# Side-chain swaps in a minibinder against a nucleotidyl transferase domain

How do you cover an exposed hydrophobic patch while satisfying the charged and polar groups around it? That is the problem at this site on a polymerase nucleotidyl transferase domain-containing protein from Chitinophagaceae. One helix displays aromatic rings beside acidic side chains, and the neighboring strands and loops offer a mix of nonpolar surface and hydrogen-bonding partners.

Target sequence: MTKEQIIQQLKAIKPVLAEKYGLTELALFGSYSRNEAKPESDLDLLLDFKHSSAAALFETYDLLQQTFATVSVQVVTRKAIKPLYFQAIKDELIYA

Starting binder: PFDFDRFDFPPGADGADTLFTFFLQVRRFLEDLPAEYIDLGKKVAERMIEDLEESAEEADDEGEEAKAARYRKYIEELQDLLERLERLQ

Predicted structure:
């Protein structure tokens, strides 16, 4: 999958996740955003929610993994990411 | 590899975001989990089970049977992780 295909799919599903689970941010980072992805590369996604809950997080992760069935989806939330790591990736973030 | 450098695990680790993010790391890298994190992994799974049990009850009260069933499946996944963590001790 190309970076452009990934972003297109993220933009398509973001409204559903926002309505059902309160998702407010959905961004691509990591090897796919840098055009450095290999066949075994994870799909790295940054999430943020209006009102986080275990249920919303599990349901969102399941939908993302179903949408991107051919790769392993890795998620991190804006609230859980370490500040130094966020600074390291902020310039490669591509928001849906 | 297990990478705690990416994730902030604040004191009182009761935010759903931090709990879920840590859970995914524990599940994915269980064989590489440093021993000092086993008890924390169990605490996280137990907290998430409590949260999901509450959400499943709310879904039942609202008549959302499919949603409640999904949450109970997530609870089972967390219970399976707890058993595996117990065996590492």
């Amino acid at each position: 999958m190309t970076k452009e295909q990934i972003i297109q799919q993220l933009k398509a599903i973001k409204p559903v996740l926002a309505e059902k689970y309160g998702l407010t941010e959905l961004a691509l980072f990591g090897s796919y955003s840098r055009n450095e992805a290999k066949p075994e590369s994870d799909l790295d996604l940054l999430l943020d929610f209006k009102h986080s809950s275990a249920a919303a997080l599990f349901e969102t992760y399941d939908l993302l993994q179903q949408t991107f069935a051919t790769v392993s989806v890795q998620v991190v939330t804006r609230k859980a990411i370490k500040p130094l790591y966020f600074q390291a990736i902020k310039d490669e973030l591509i928001y849906a | 590899p297990f990478d705690f450098d990416r994730f902030d695990f604040p004191p009182g680790a009761d935010g759903a975001d931090t709990l879920f993010t840590f859970f995914l790391q524990v599940r994915r890298f269980l064989e590489d989990l440093p021993a000092e994190y086993i008890d924390l992994g169990k605490k996280v799974a137990e907290r998430m089970i409590e949260d999901l049990e509450e959400s499943a009850e709310e879904a039942d009260d609202e008549g959302e049977e499919a949603k409640a069933a999904r949450y109970r499946k997530y609870i089972e996944e967390l219970q399976d992780l707890l058993e595996r963590l117990e065996r590492l001790q």

The binder has 89 residues, with an N-terminal loop followed by three helices. Every structure and change in binding described here is predicted, not measured.

## F29->Y

The F29->Y variant's predicted engagement with the target remains about steady. Neither side chain makes a lasting target contact from this spot in binder helix 1, so the added hydroxyl seems to have nothing to gain. The starting design remains the current lead.

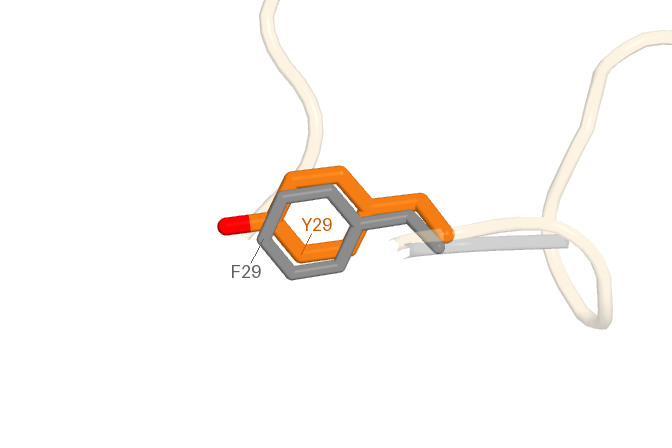
F29->Y has no target residue near enough to draw; close-ups show the old side chain in gray, the new in orange and target residues in blue. Only one of the repeated predictions is pictured each time, with dashes for its possible hydrogen bonds; only those that persist from model to model count as bonds in the text.

## A16->D

Here's what A16->D does to this binder: it lowers predicted affinity. Binder A16, in helix 1, rests against target loop residues S52 and S53. Aspartate keeps neither contact, and the binder docks differently. A snug spot for a methyl group probably cannot accommodate a carboxylate that needs to stay hydrated. Alanine stays.

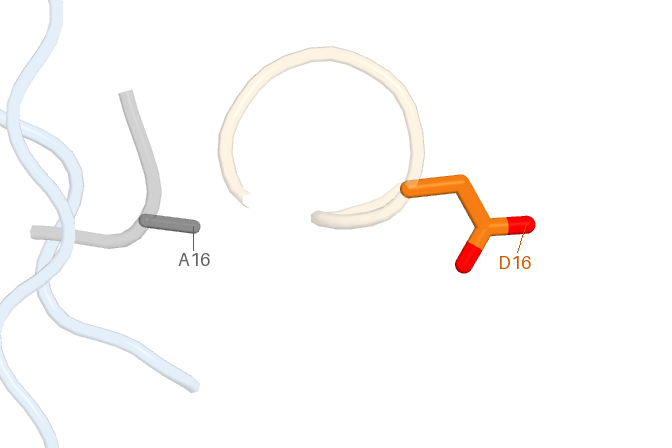
A16->D, with the old binder laid onto the new pose and no target residue close enough to draw.

## M48->L and K73->R

Assuming the binder acquires M48->L and K73->R, the complex is expected to be more stable. In helix 2, leucine sits against target F58 just as methionine does, and its less flexible side chain may cost less to order. Binder position 73, in helix 3, has no consistent target contact as either residue at this stage. The contacts don't reveal which swap helps, and both go into the new current lead.

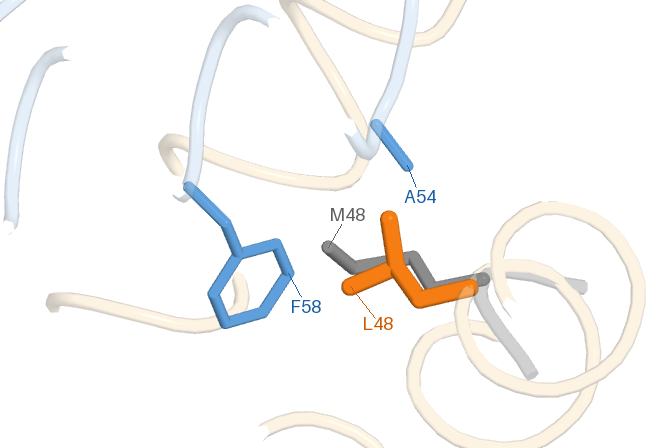
M48->L beside target A54 and F58.

## D5->T and F7->Y

What is modeled here is D5->T with F7->Y, and the pair appears to leave binding essentially unaffected. In the binder's loop, D5 grazes target K82 and Y85, while threonine grazes only K82. Either ring at binder position 7 lies against target V76. Little changes at the interface, and neither swap is kept.

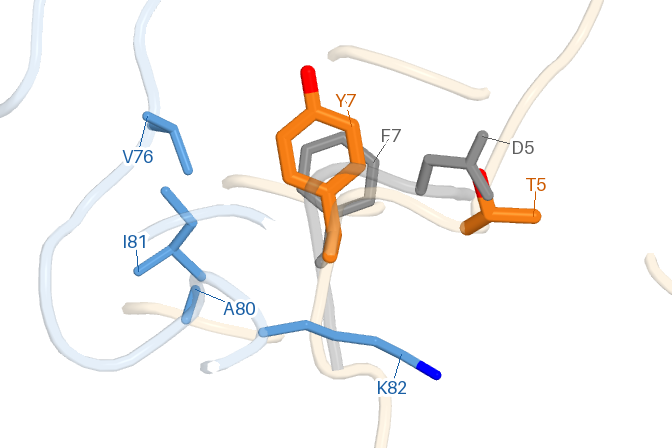
F7->Y and D5->T with target V76, A80, I81 and K82.

## T18->F

The T18->F variant's predicted engagement with the target intensifies. Threonine in binder helix 1 only brushes target A80, whereas phenylalanine settles against it. Binder D8 also picks up contact with target K82. The larger nonpolar side chain plausibly closes a gap over this target loop. The swap joins M48->L and K73->R in the current lead.

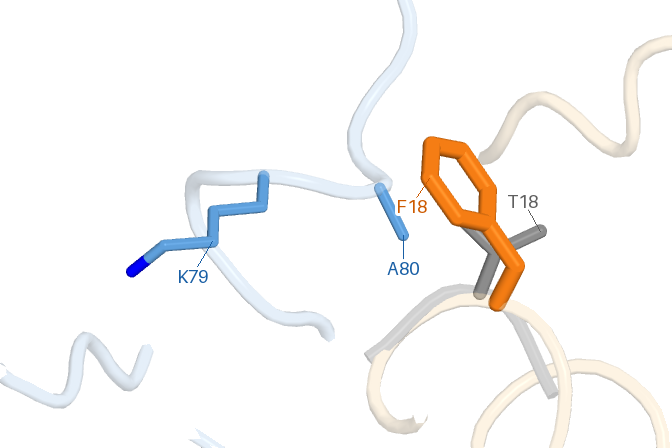
T18->F beside target K79 and A80.

## S55->I

S55->I sharply lowers this binder's predicted affinity. Serine in helix 2 hardly reaches target A55, while isoleucine presses on target A54 and A55. However, binder L52 loses those same alanines, and binder L48 loses target F58. The branched side chain seems to wedge helix 2 out of its seat, and new contacts from the other helices don't compensate. Serine stays.

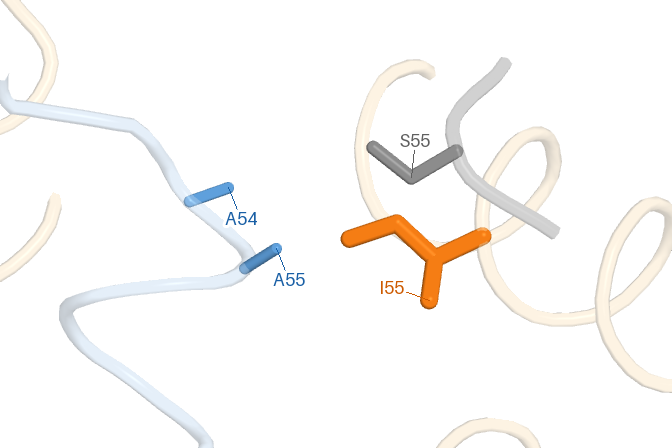
S55->I beside target A54 and A55.

## L24->V and L48->P

With L24->V and L48->P, the complex is expected to be much less stable. Valine in helix 1 retains target Y61 and adds target V75. Proline gives up target F58 and only skims target A54, while binder F4, R6 and R28 lose polar contacts. Proline lacks the backbone NH that a helix relies on, making it a natural suspect, but the swaps aren't separated. Both are dropped.

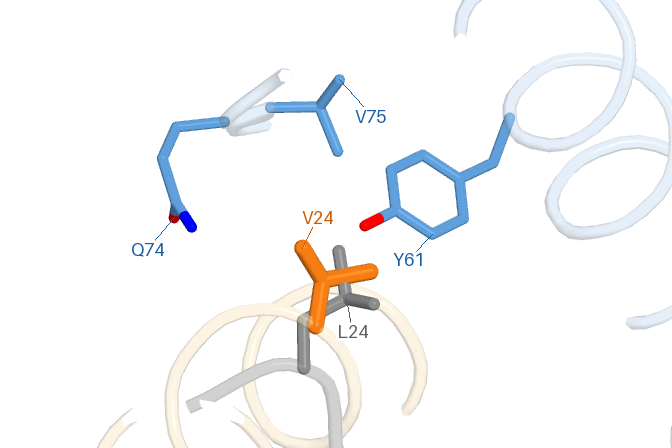
L24->V with target Y61, Q74 and V75.

## L24->F

Modeled alone, L24->F appears to impair binding severely. Like leucine, the ring contacts target Y61, and it also reaches target V75. Binder F7 and F20 gain packing too, but binder F4 loses its backbone hydrogen bond to target K82, and binder R6 loses its polar links to target D44 and Y85. The extra bulk may shift the fit at the expense of the binder's loop. Leucine stays.

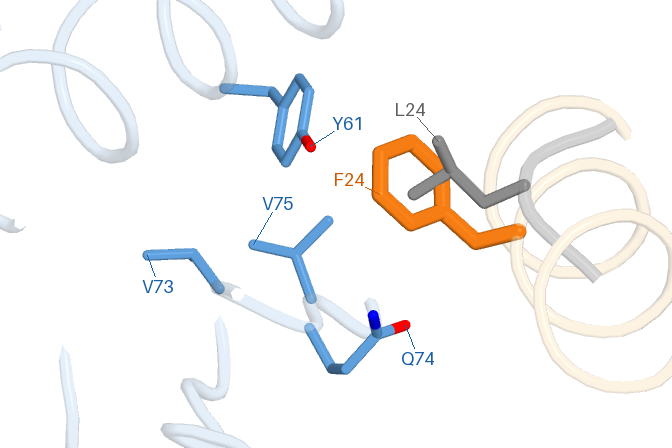
L24->F with target Y61, V73, Q74 and V75.

## F4->N and K67->F

With F4->N and K67->F, predicted engagement with the target fades dramatically. The backbone hydrogen bond from binder position 4 to target K82 disappears, as does binder K67's glancing contact with target E59, and the pose changes. A polar residue might rearrange the loop, or losing a positive charge near an acid might hurt. Either could be responsible, and neither swap carries forward.

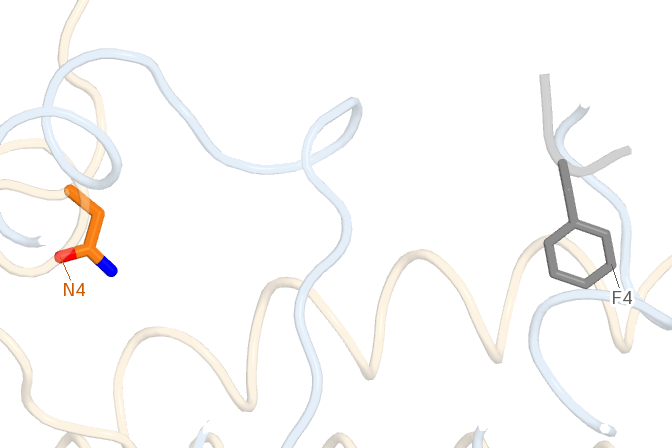
F4->N, with the old binder laid onto the new pose and no target residue within drawing range.

## D17->F

Here's what D17->F does: it greatly lowers computed affinity. Aspartate in binder helix 1 hydrogen-bonds to target S52 and T77. Phenylalanine reaches more surface, including target F49 and L57, and has a backbone hydrogen bond to target T77, but loses the bond to S52. Binder F4, R6 and L48 also lose contacts. A compact polar group apparently suits this spot better than a ring, so aspartate stays.

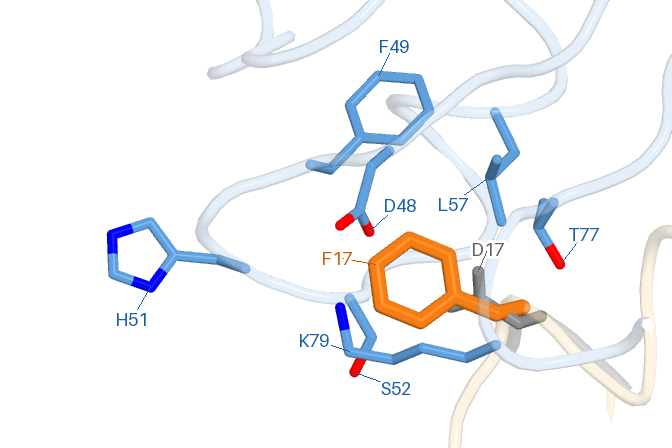
D17->F among target F49, S52, L57, T77 and K79.

## F4->L

Assuming the binder acquires F4->L, the modeled complex is about as stable as before. The hydrogen bond to target K82 uses the backbone and survives the swap. An aromatic ring therefore seems unnecessary here, although hydrophobic character may still matter. The current lead keeps F4.

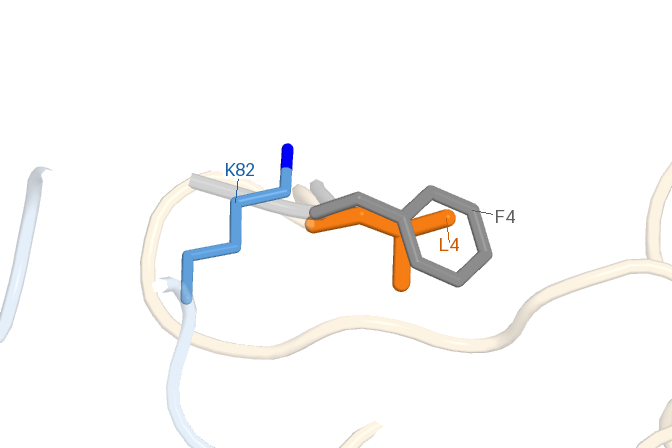
F4->L beside target K82.

## F20->R

What is modeled in this case is F20->R, and it appears to impair binding drastically. Binder F20, in helix 1, nestles against target L57, F58 and Y61. With arginine, the binder cannot be placed reliably, so there are no new contacts to interpret. The likely problem is burying a charge in the hydrophobic patch. The swap is discarded.

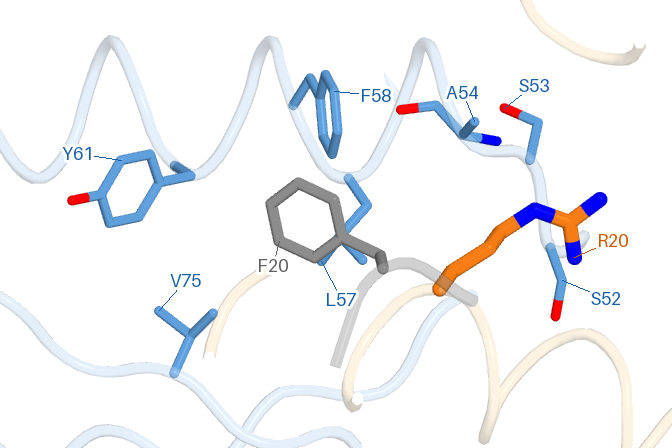
F20->R with target residues including L57, F58, Y61 and V75.

## A16->L and Y74->H

The variant with A16->L and Y74->H is predicted to engage the target far more weakly. Leucine touches target S53 but loses target S52. Histidine in helix 3 still meets target F58 and hydrogen-bonds to target E59 and D62, but lacks tyrosine's packing against those acids. Binder L48 also comes off target F58. Crowding at position 16 and reduced coverage at 74 are both plausible causes, and neither swap is retained.

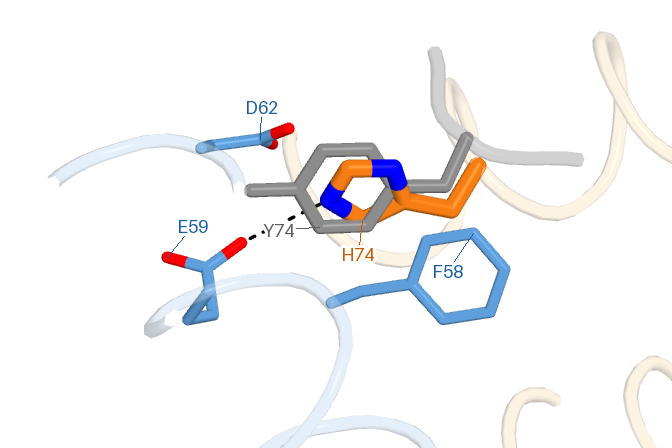
Y74->H with target F58, E59 and D62.

## F18->I and R28->A

Together, F18->I and R28->A lower predicted affinity. Isoleucine preserves the contact with target A80, but alanine removes binder R28's salt bridge to target D42 and its hydrogen bond and packing with target Q74. Binder F4, D8 and Y74 lose contacts as well. The missing arginine is a tempting explanation, though the missing ring could contribute. The current lead is unchanged.

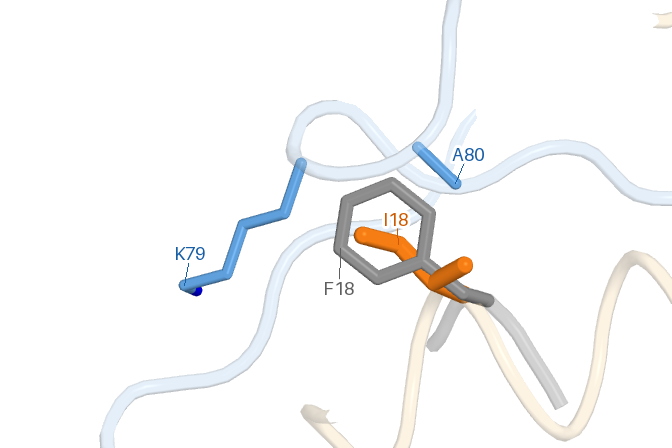
F18->I beside target K79 and A80.

## R6->K and F23->R

If the binder takes on R6->K and F23->R, the complex is expected to be far less stable. Lysine keeps the backbone pairing with target K82 and the packing against target Y85, but loses arginine's salt bridge to target D44 and hydrogen bond to Y85. Equal charge doesn't guarantee equal geometry. Binder R23 still lies against target F58, but brings a charge to a nonpolar contact. Both swaps could hurt, and both are left behind.

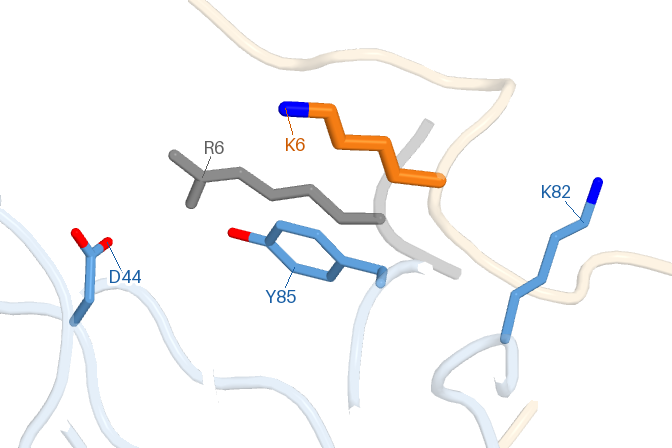
R6->K with target D44, K82 and Y85.

## D5->S and F20->L

The modeled pair D5->S and F20->L appears to impair binding heavily. Serine turns a marginal contact with target K82 into a backbone hydrogen bond, while binder F4 loses its own. Leucine retains target L57 and F58 but no longer reaches target Y61. This suggests that position 20 needs size as well as hydrophobicity, although the loop swap may share the blame. Neither is kept.

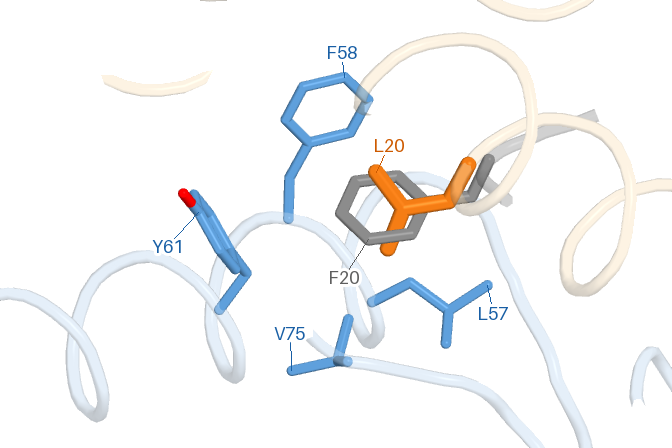
F20->L with target L57, F58, Y61 and V75.

## Y74->R

The Y74->R variant's predicted engagement with the target fades steeply. Arginine keeps contact with target F58 and forms a salt bridge with target D62, but gives up tyrosine's packing against target E59 and D62. Binder L78 also loses target F58. Complementary charge apparently cannot replace a broad ring that both covers the helix and donates a hydrogen bond. Tyrosine stays.

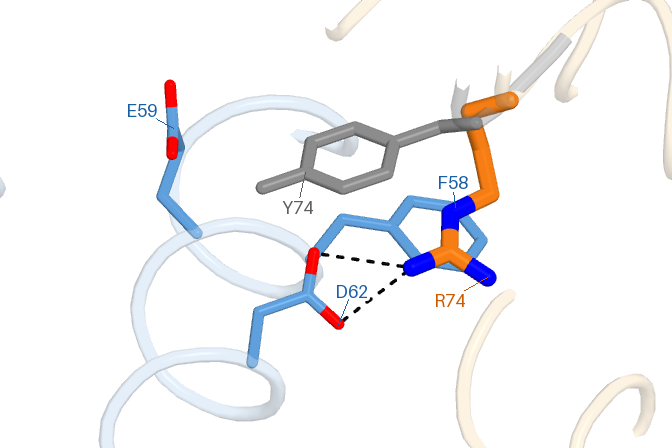
Y74->R with target F58, E59 and D62.

## What this target wants from a binder

The best design carries T18->F, M48->L and K73->R, and is predicted to bind far better than the start. Its confidently modeled interface includes a salt bridge from binder R73 to target D62, which is not evident when that swap first appears.

Final binder: PFDFDRFDFPPGADGADFLFTFFLQVRRFLEDLPAEYIDLGKKVAERLIEDLEESAEEADDEGEEAKAARYRRYIEELQDLLERLERLQ

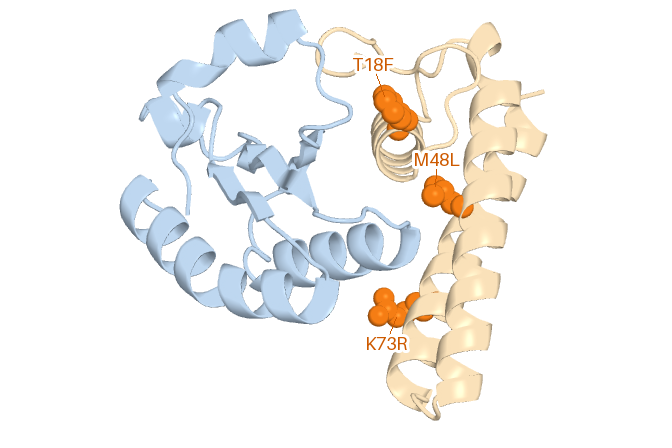
The final complex, with the target in pale blue, the binder in pale orange and the side chains that differ from the start as orange spheres.

The predictions favor a hydrophobic center around target F58, supplied by binder F20, F23, L48, L52, Y74 and L78. Single swaps make the clearest case for F20, which spans target L57 to Y61, and for Y74, which combines packing with a hydrogen bond. They also favor phenylalanine at binder position 18, against target A80, and leucine over phenylalanine at 24.

Around that center, the favored designs keep specific polar partners: binder D17 for target S52 and T77, binder R6 for target D44 and Y85, and binder R28 for target D42 and Q74. The evidence for those arginines comes only from paired swaps. The binder's loop also holds target A80 and K82 through backbone hydrogen bonds.

Finally, the predictions favor keeping binder positions 16 and 55 small, and avoiding arginine at 20 or 74, a bulky ring at 17 and probably proline in helix 2. Added packing looks useful only when the surrounding contacts survive it.